Nanobody mutations against a Mesorhizobium DUF982 protein

The starting design was a 125-residue nanobody, set with all three CDR loops against a DUF982 domain-containing protein from an unclassified Mesorhizobium. Structures and outcomes alike were computed, with each effect resting on how a predictive model rated the interface, and nothing was measured.

Target sequence: MNVLGHEISDQTIDAALRWFPPERSFTFNDFQLALTRCGCPREVSDRAADRILQKARKAGTHVYSGGRWKRAKVRAL

Starting nanobody, numbered sequentially rather than by an antibody scheme: QVQLQESGGGLVQAGGSLRLSCAASGRTDYIYTVGWFRKAPGKEREFVAAIRIISGNIYYADSVKGRFAFSRDNAKNTVYLQMNSLKPEDTAVYYCVAISYDAFRLRSSDVYDYWGQGTQVTVSS

Backbone model:
């Protein structure tokens, strides 16, 4: 993923998504911090976090409610 | 939290077929990727196949593409690996694997949190 001229690796994104257990909700700022801890440059971390979370919502893996993000439940395998 | 139970392994002659099953139980409502890895003696764990549950997209290792078919039974929380045209080099312990997020690196063994006990597949000449 390229954000403002910075390449954010799939490894970085996967690591940040794993930061939060399935049951735990988190805020945008929680995810932005996790993303920087996993290697995203701080100067682009706001935009990267937004793009990742919006893609996750569109893909149906995450929902946003009450200022918090959480993983969506899967109905069946 | 999630238990994976493989079945269907066995001894088969080259050119034969086997169907592996993996039944998932426990906290399956957060499983976003399910797949298969295999481990042969003297080799590292190798990606075989995986499915992204929400999209339904299926991915295969090049070595099994066209011979193996991944499928699922939503009613039973079970996935299958149909293995056709088996070769001696397919001999391995096959592991059902799962993760609780939609990983970008689904071909890498280190992203999978849940592993079954494994089922032995032996393909004789």
């Amino acid at each position: 993923m390229n954000v403002l001229g910075h390449e954010i690796s799939d490894q970085t994104i996967d690591a940040a998504l794993r930061w939060f257990p399935p049951e735990r909700s988190f805020t945008f700022n929680d995810f932005q911090l996790a993303l920087t801890r996993c290697g995203c440059p701080r100067e682009v971390s706001d935009r990267a976090a937004d793009r990742i979370l919006q893609k996750a919502r569109k893909a149906g893996t995450h929902v946003y409610s009450g200022g918090r993000w959480k993983r969506a439940k899967v109905r069946a395998l | 939290q999630v238990q994976l139970q493989e079945s269907g392994g066995g001894l088969v002659q080259a050119g034969g077929s086997l169907r592996l099953s993996c039944a998932a139980s426990g906290r399956t409502d957060y499983i976003y990727t399910v797949g298969w890895f295999r481990k042969a003696p003297g080799k590292e764990r190798e990606f075989v196949a995986a499915i992204r549950i929400i999209s339904g997209n299926i991915y295969y290792a090049d070595s099994v593409k066209g011979r193996f078919a991944f499928s699922r039974d939503n009613a039973k929380n079970t996935v299958y690996l149909q293995m056709n045209s088996l070769k001696p080099e397919d001999t391995a312990v096959y592991y059902c694997v799962a993760i609780s997020y939609d990983a970008f690196r689904l071909r890498s063994s280190d992203v999978y949190d849940y592993w079954g006990q494994g089922t032995q597949v032996t393909v004789s000449s």

CDR1, CDR2 and nearby framework residues gathered around the target's C-terminal stretch, Arg71 to Leu77. CDR3 lay along a target helix bearing Asp10, Asp14 and Arg18. Each variant was compared with the parent sequence, meaning the best design up to that point.

The first variant, D29H in CDR1, ranked about level with the parent sequence and was not kept. Asp29 had formed a salt bridge with target Lys73, whereas histidine only rested against it. The backbone hydrogen bond to target Val74 survived, which suggests that the charge pair was dispensable.

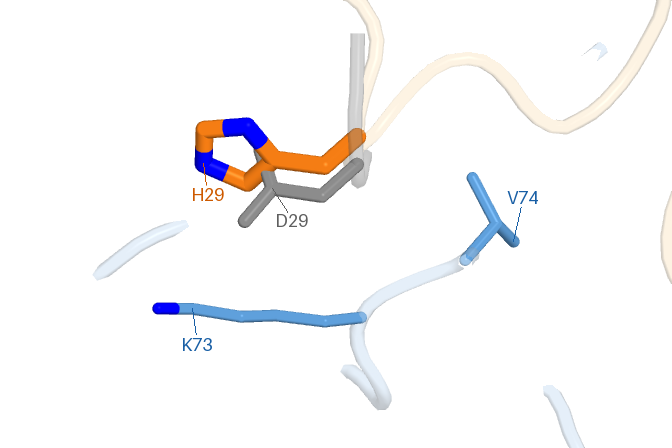
D29H beside target Lys73 and Val74, with the old side chain gray, the new one orange and target residues blue. Throughout, dashed lines are the polar contacts of just the one model drawn; the text counts only contacts that most of the models share.

R27H in CDR1, with I53L and I54Y in CDR2, ranked far worse. Arg27 had paired with target Glu23, Ile53 had touched target Val74 and Leu77, and Ile54 had met target Thr61. The model could not place this variant reliably, and the loss could not be assigned to any one mutation.

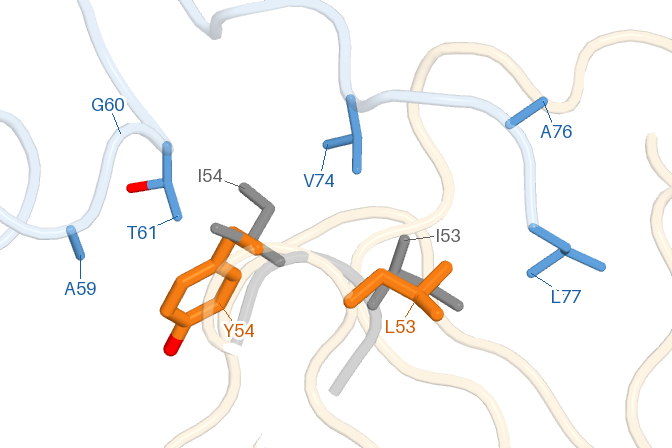
I53L and I54Y near target Thr61, Val74 and Leu77.

D102Y in CDR3 came out ahead in the prediction and became the parent sequence. Aspartate had reached only target Thr61, but tyrosine also lay against target Leu17, Lys55, Ala56 and Ala59. These residues offer a largely nonpolar surface, including the hydrocarbon stem of the lysine, which probably suited a broad ring better than a small charged group.

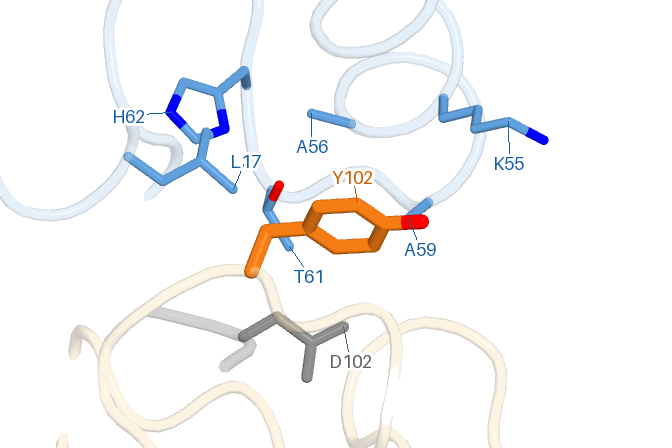
D102Y among target Leu17, Lys55, Ala56, Ala59 and Thr61.

With Y101Q, Y102D and A103K in CDR3, the nanobody was much less likely to bind, by the model, and had no dependable pose. Tyr101 had leaned on target Arg18 and Arg71, while Ala103 had grazed target Asp14. Undoing Tyr102 plausibly contributed, given the previous result, though the other mutations may have added to the cost.

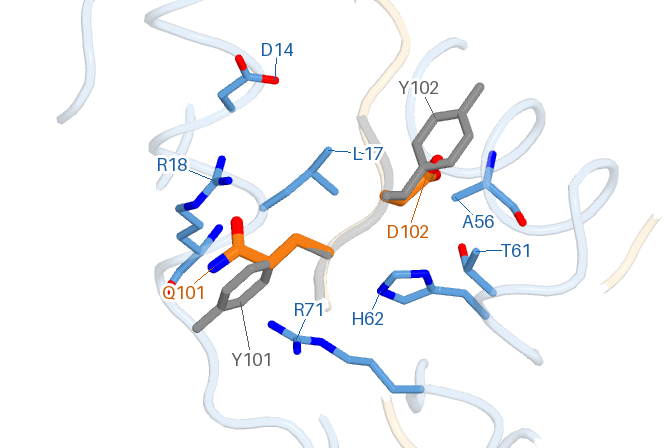
Y101Q and Y102D near target Leu17, Arg18 and Thr61, with the variant laid onto the parent's pose.

R105S in CDR3 ranked lower. In this parent sequence, Arg105 formed salt bridges with target Asp10 and Asp14, and serine kept only a simple contact with Asp10. The acidic face of the helix appeared to favor a positive partner, which this mutation removed.

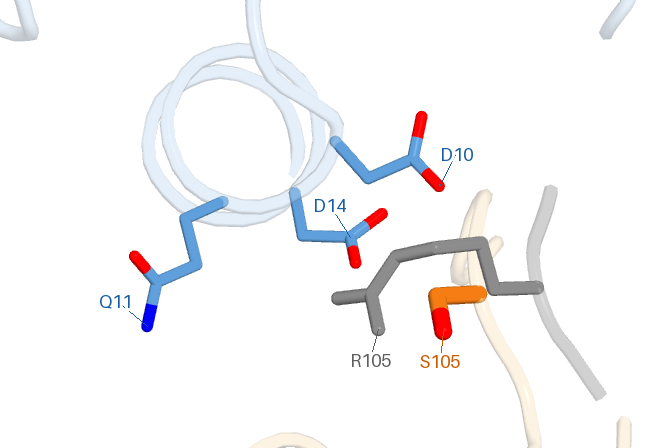
R105S beside target Asp10, Gln11 and Asp14.

The CDR1 mutation Y32F ranked far lower, leaving the model unsure where the nanobody sat. Tyr32 had nestled against target Thr61, Arg71 and Val74 and hydrogen-bonded to the backbone of target Ala72. Phenylalanine lacks only the hydroxyl, so that group probably anchored the ring. Even a conservative mutation can be costly when it removes a well-placed polar atom.

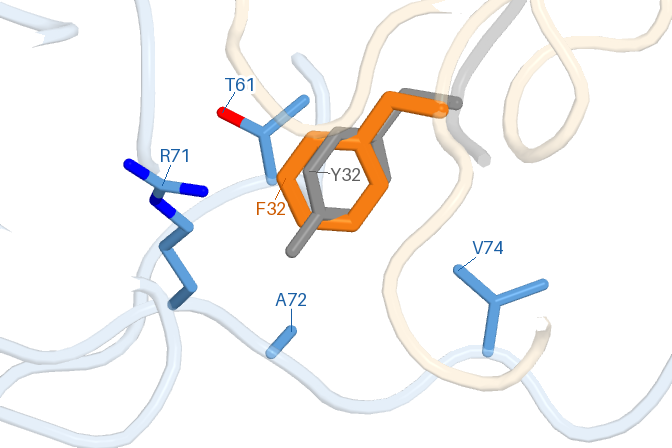
Y32F among target Thr61, Arg71, Ala72 and Val74.

D110R in CDR3 ranked better and was carried forward. Asp110 had scarcely reached target Gln11, while arginine settled against it and formed a salt bridge with target Asp14. Reversing the charge likely turned an unfavorable neighbor of the acidic helix into a complementary one.

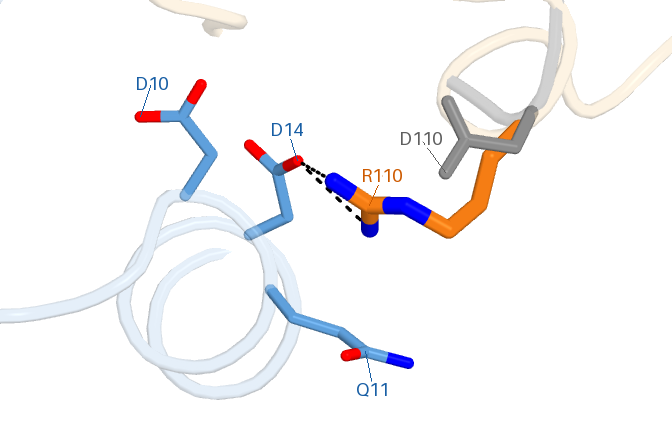
D110R near target Asp10, Gln11 and Asp14.

A variant spanning all three loops, with Y30G, Y32R, I54P and Y101F, came out far behind in the prediction. No trustworthy pose emerged. Tyr30 had covered target Pro22 and Arg71 to Lys73, Ile54 had met target Gly60, Thr61 and Val74, and Tyr101 had touched target Leu17, Arg18 and Arg71. Losing Tyr32 and its backbone hydrogen bonds was a likely cause, although the effects could not be separated.

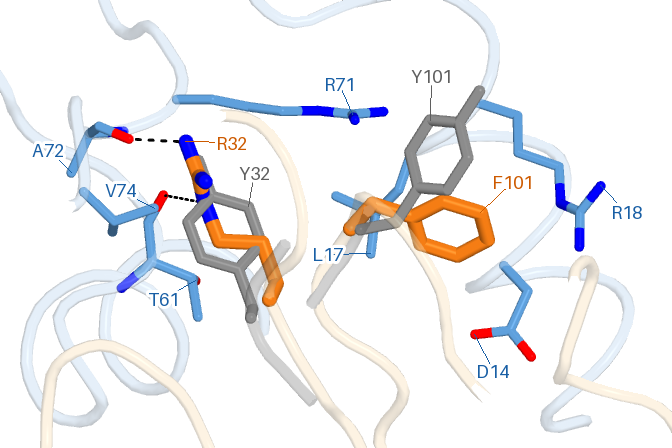
Y32R and Y101F near target Leu17, Arg18, Thr61 and Arg71.

S55G and I58T in CDR2, together with F104L and R110S in CDR3, ranked worse. Neither CDR2 position held a lasting contact before or after. Phe104 had touched target Met1, Ile13, Ile52 and Lys55, of which leucine retained only Ile13. Ser110 gave up the salt bridge to target Asp14, a plausible cost given the earlier gain from arginine there.

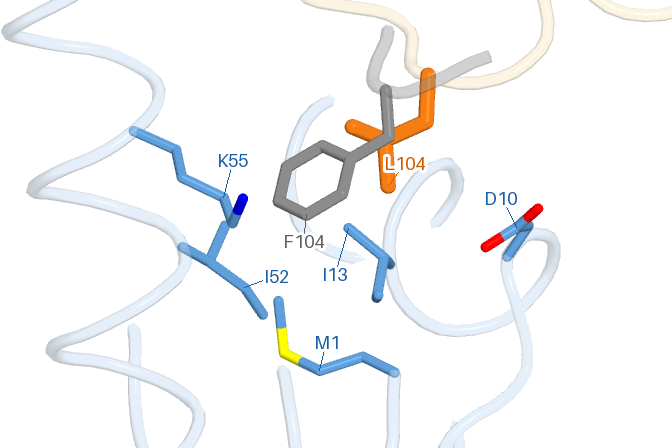
F104L near target Met1, Ile13, Ile52 and Lys55.

The CDR3 combination S100D, A103S, F104L and R105S ranked higher and became the parent sequence. Asp100 preserved a backbone hydrogen bond to target Arg71, and the smaller Leu104 still met target Ile13 and Lys55. Ser103 gained a hydrogen bond to target Asp14, while Ser105 made one to target Asp10 in place of a salt bridge.

R105S had ranked lower alone, but Arg110 was now present and also reached target Asp10, perhaps supplying the positive charge. No single mutation could be credited.

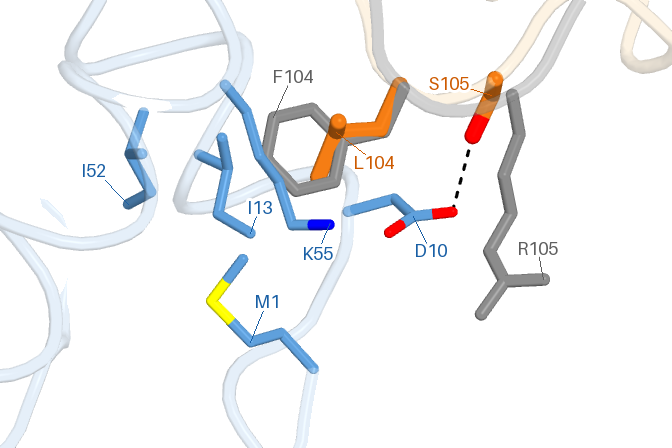
F104L and R105S near target Asp10, Ile13 and Lys55.

Y30H in CDR1, combined with D100N, Y102I and S105R in CDR3, ranked much worse. His30 lost touch with target Arg71 and Ala72, and Asn100 kept its backbone bond. Ile102 met target Leu17 and Thr61 but not Lys55, Ala56 or Ala59, and Arg105 made no salt bridge. The binder's Tyr32 also let go of target Thr61. Reduced coverage at positions 30 and 102 may explain part of the drop.

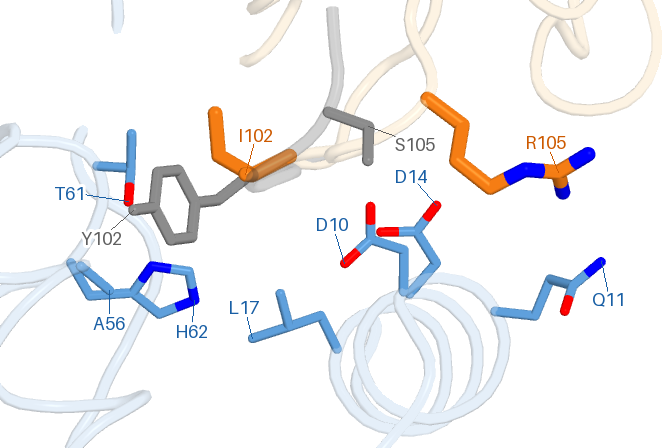
Y102I and S105R near target Asp10, Gln11, Leu17 and Thr61.

S55N in CDR2 left the nanobody far less likely to bind, by the model. Neither serine nor asparagine held a steady contact with the target. Elsewhere, Leu104 parted from target Lys55, and Ser105 and Arg110 from target Asp10, but the contacts did not reveal why.

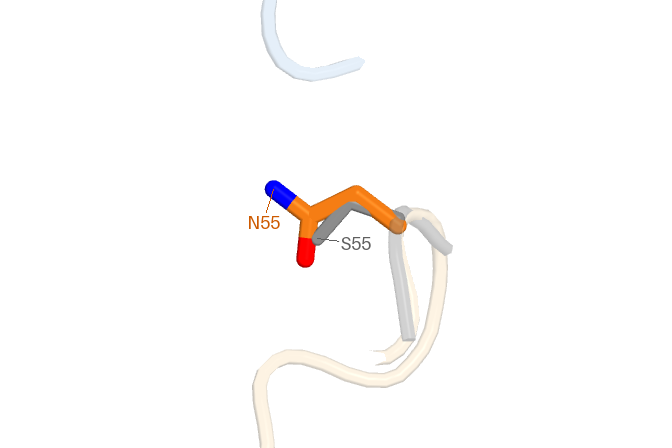
S55N, with no target residue close enough to be drawn.

Y101L, Y102F and S105G in CDR3 together came out ahead in the prediction, giving a new parent sequence. Tyr101 had touched target Arg18 and Arg71, whereas leucine lay along the helix at Asp14, Leu17 and Arg18. Phe102 kept the tyrosine's contacts and added target Leu17, and Gly105 gave up the hydrogen bond to target Asp10. Closer nonpolar packing around Leu17 may have helped the group. Unlike position 32, position 102 could apparently spare its hydroxyl.

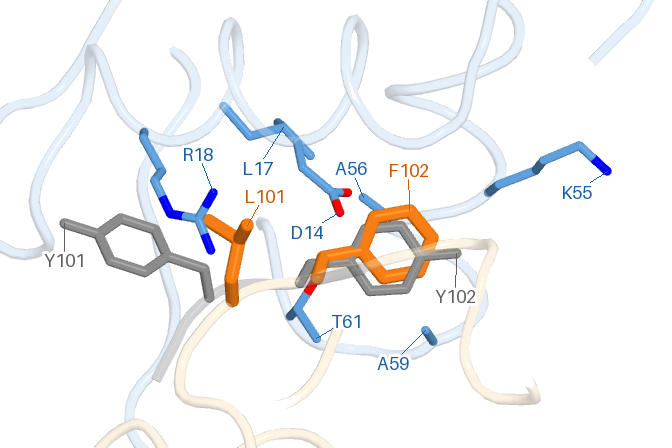
Y101L and Y102F near target Leu17, Arg18, Lys55, Ala56 and Thr61.

R52I in CDR2 ranked far lower. Arg52 had only brushed target Ala59, and isoleucine made no persistent contact. The binder's Tyr32 lost its hold on target Arg71, and its Ile53 left target Val74, although salt bridges returned in CDR1. Arg52 may have supported the loops' shape, but its direct contact could not explain so large an effect.

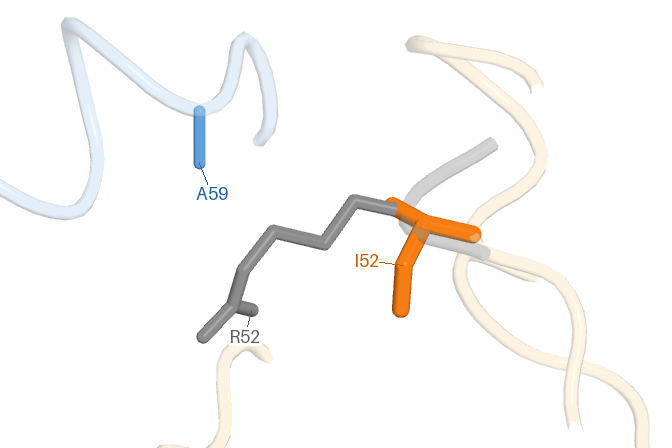
R52I beside target Ala59.

The variant carrying D29V and Y32S in CDR1 and L101D and G105R in CDR3 fell far behind in the prediction and sat in a different pose. Val29 lacked the backbone bond to target Val74, and neither Ser32 nor Arg105 engaged the target consistently. Asp101 traded packing along the helix for a salt bridge with target Arg18, which did not rescue the variant. Removing Tyr32 was again a likely contributor.

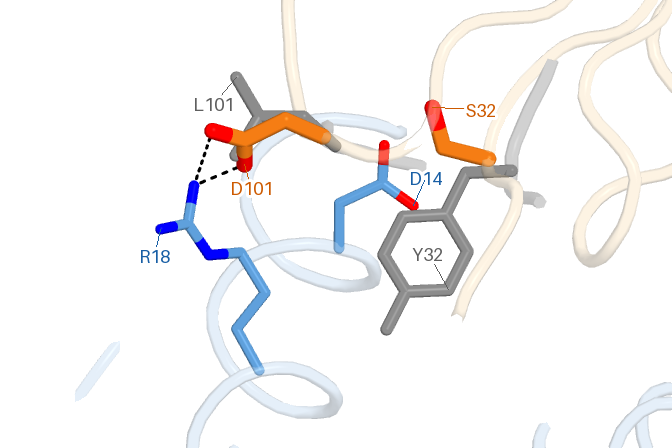
Y32S and L101D with target Asp14 and Arg18, the parent laid onto the variant's pose.

L104Q in CDR3 ranked far worse. Leucine had rested on target Lys55, but glutamine met target Gln11 instead and the pose shifted. CDR1 lost its backbone bond to target Val74, and Tyr30 left target Ala72 and Lys73. A nonpolar side chain at 104 seemed to help hold the whole arrangement in place.

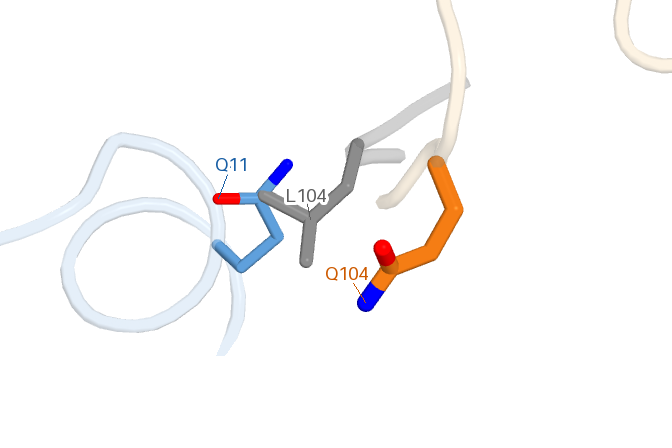
L104Q near target Gln11, with the parent laid onto the variant's pose.

L101N in CDR3 left the ranking essentially unchanged, so leucine stayed. Asparagine exchanged contacts with target Asp14, Leu17 and Arg18 for one with target Arg71. Packing on the helix from this position was apparently optional, which cautions against crediting Leu101 for the earlier gain.

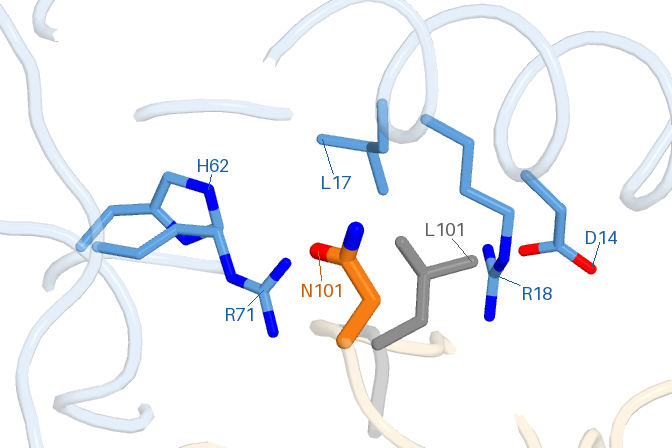
L101N near target Asp14, Leu17, Arg18 and Arg71.

The best design overall carried S100D, Y101L, D102F, A103S, F104L, R105G and D110R, all in CDR3. It ranked far above the starting design, and its interface was predicted with confidence.

Final sequence: QVQLQESGGGLVQAGGSLRLSCAASGRTDYIYTVGWFRKAPGKEREFVAAIRIISGNIYYADSVKGRFAFSRDNAKNTVYLQMNSLKPEDTAVYYCVAIDLFSLGLRSSRVYDYWGQGTQVTVSS

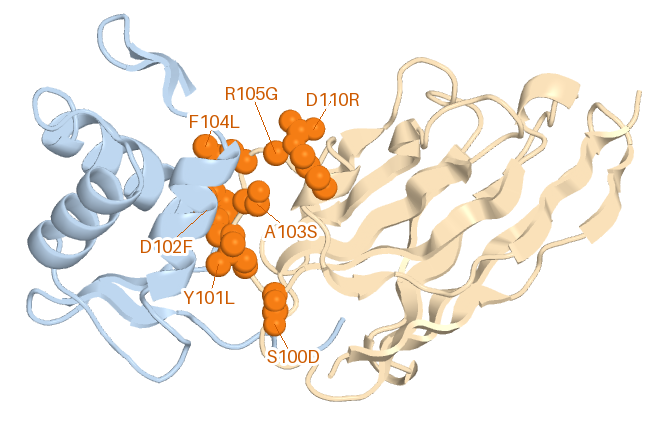
The final complex, with the target pale blue, the nanobody pale orange and side chains that differ from the start as orange spheres.

For this target, the predictions favored a binder that held both the C-terminal stretch and the helices. At the C-terminal stretch, they favored tyrosine at binder position 32, bonded to the backbone of target Thr61 and Ala72. Tyr30, Ile31, Ile53 and Ile54 supplied the surrounding packing, and framework Arg72 and Asn77 bonded to the target's terminal backbone, though none of these was tested alone.

On the helices, the predictions favored an aromatic ring at binder position 102, over target Leu17, Ala56 and Ala59, and a nonpolar side chain at 104. They also favored a positive charge near target Asp10 and Asp14, supplied by the binder's Arg110, with Ser103 bonded to Asp14 and Asp113 paired with target Arg18. Binder positions 29 and 101 tolerated some change.

The choices they disfavored were removing the hydroxyl at binder position 32, or placing aspartate at 102 or 110 or glutamine at 104. They also disfavored R52I and S55N, so residues with little direct contact could not be assumed free to change.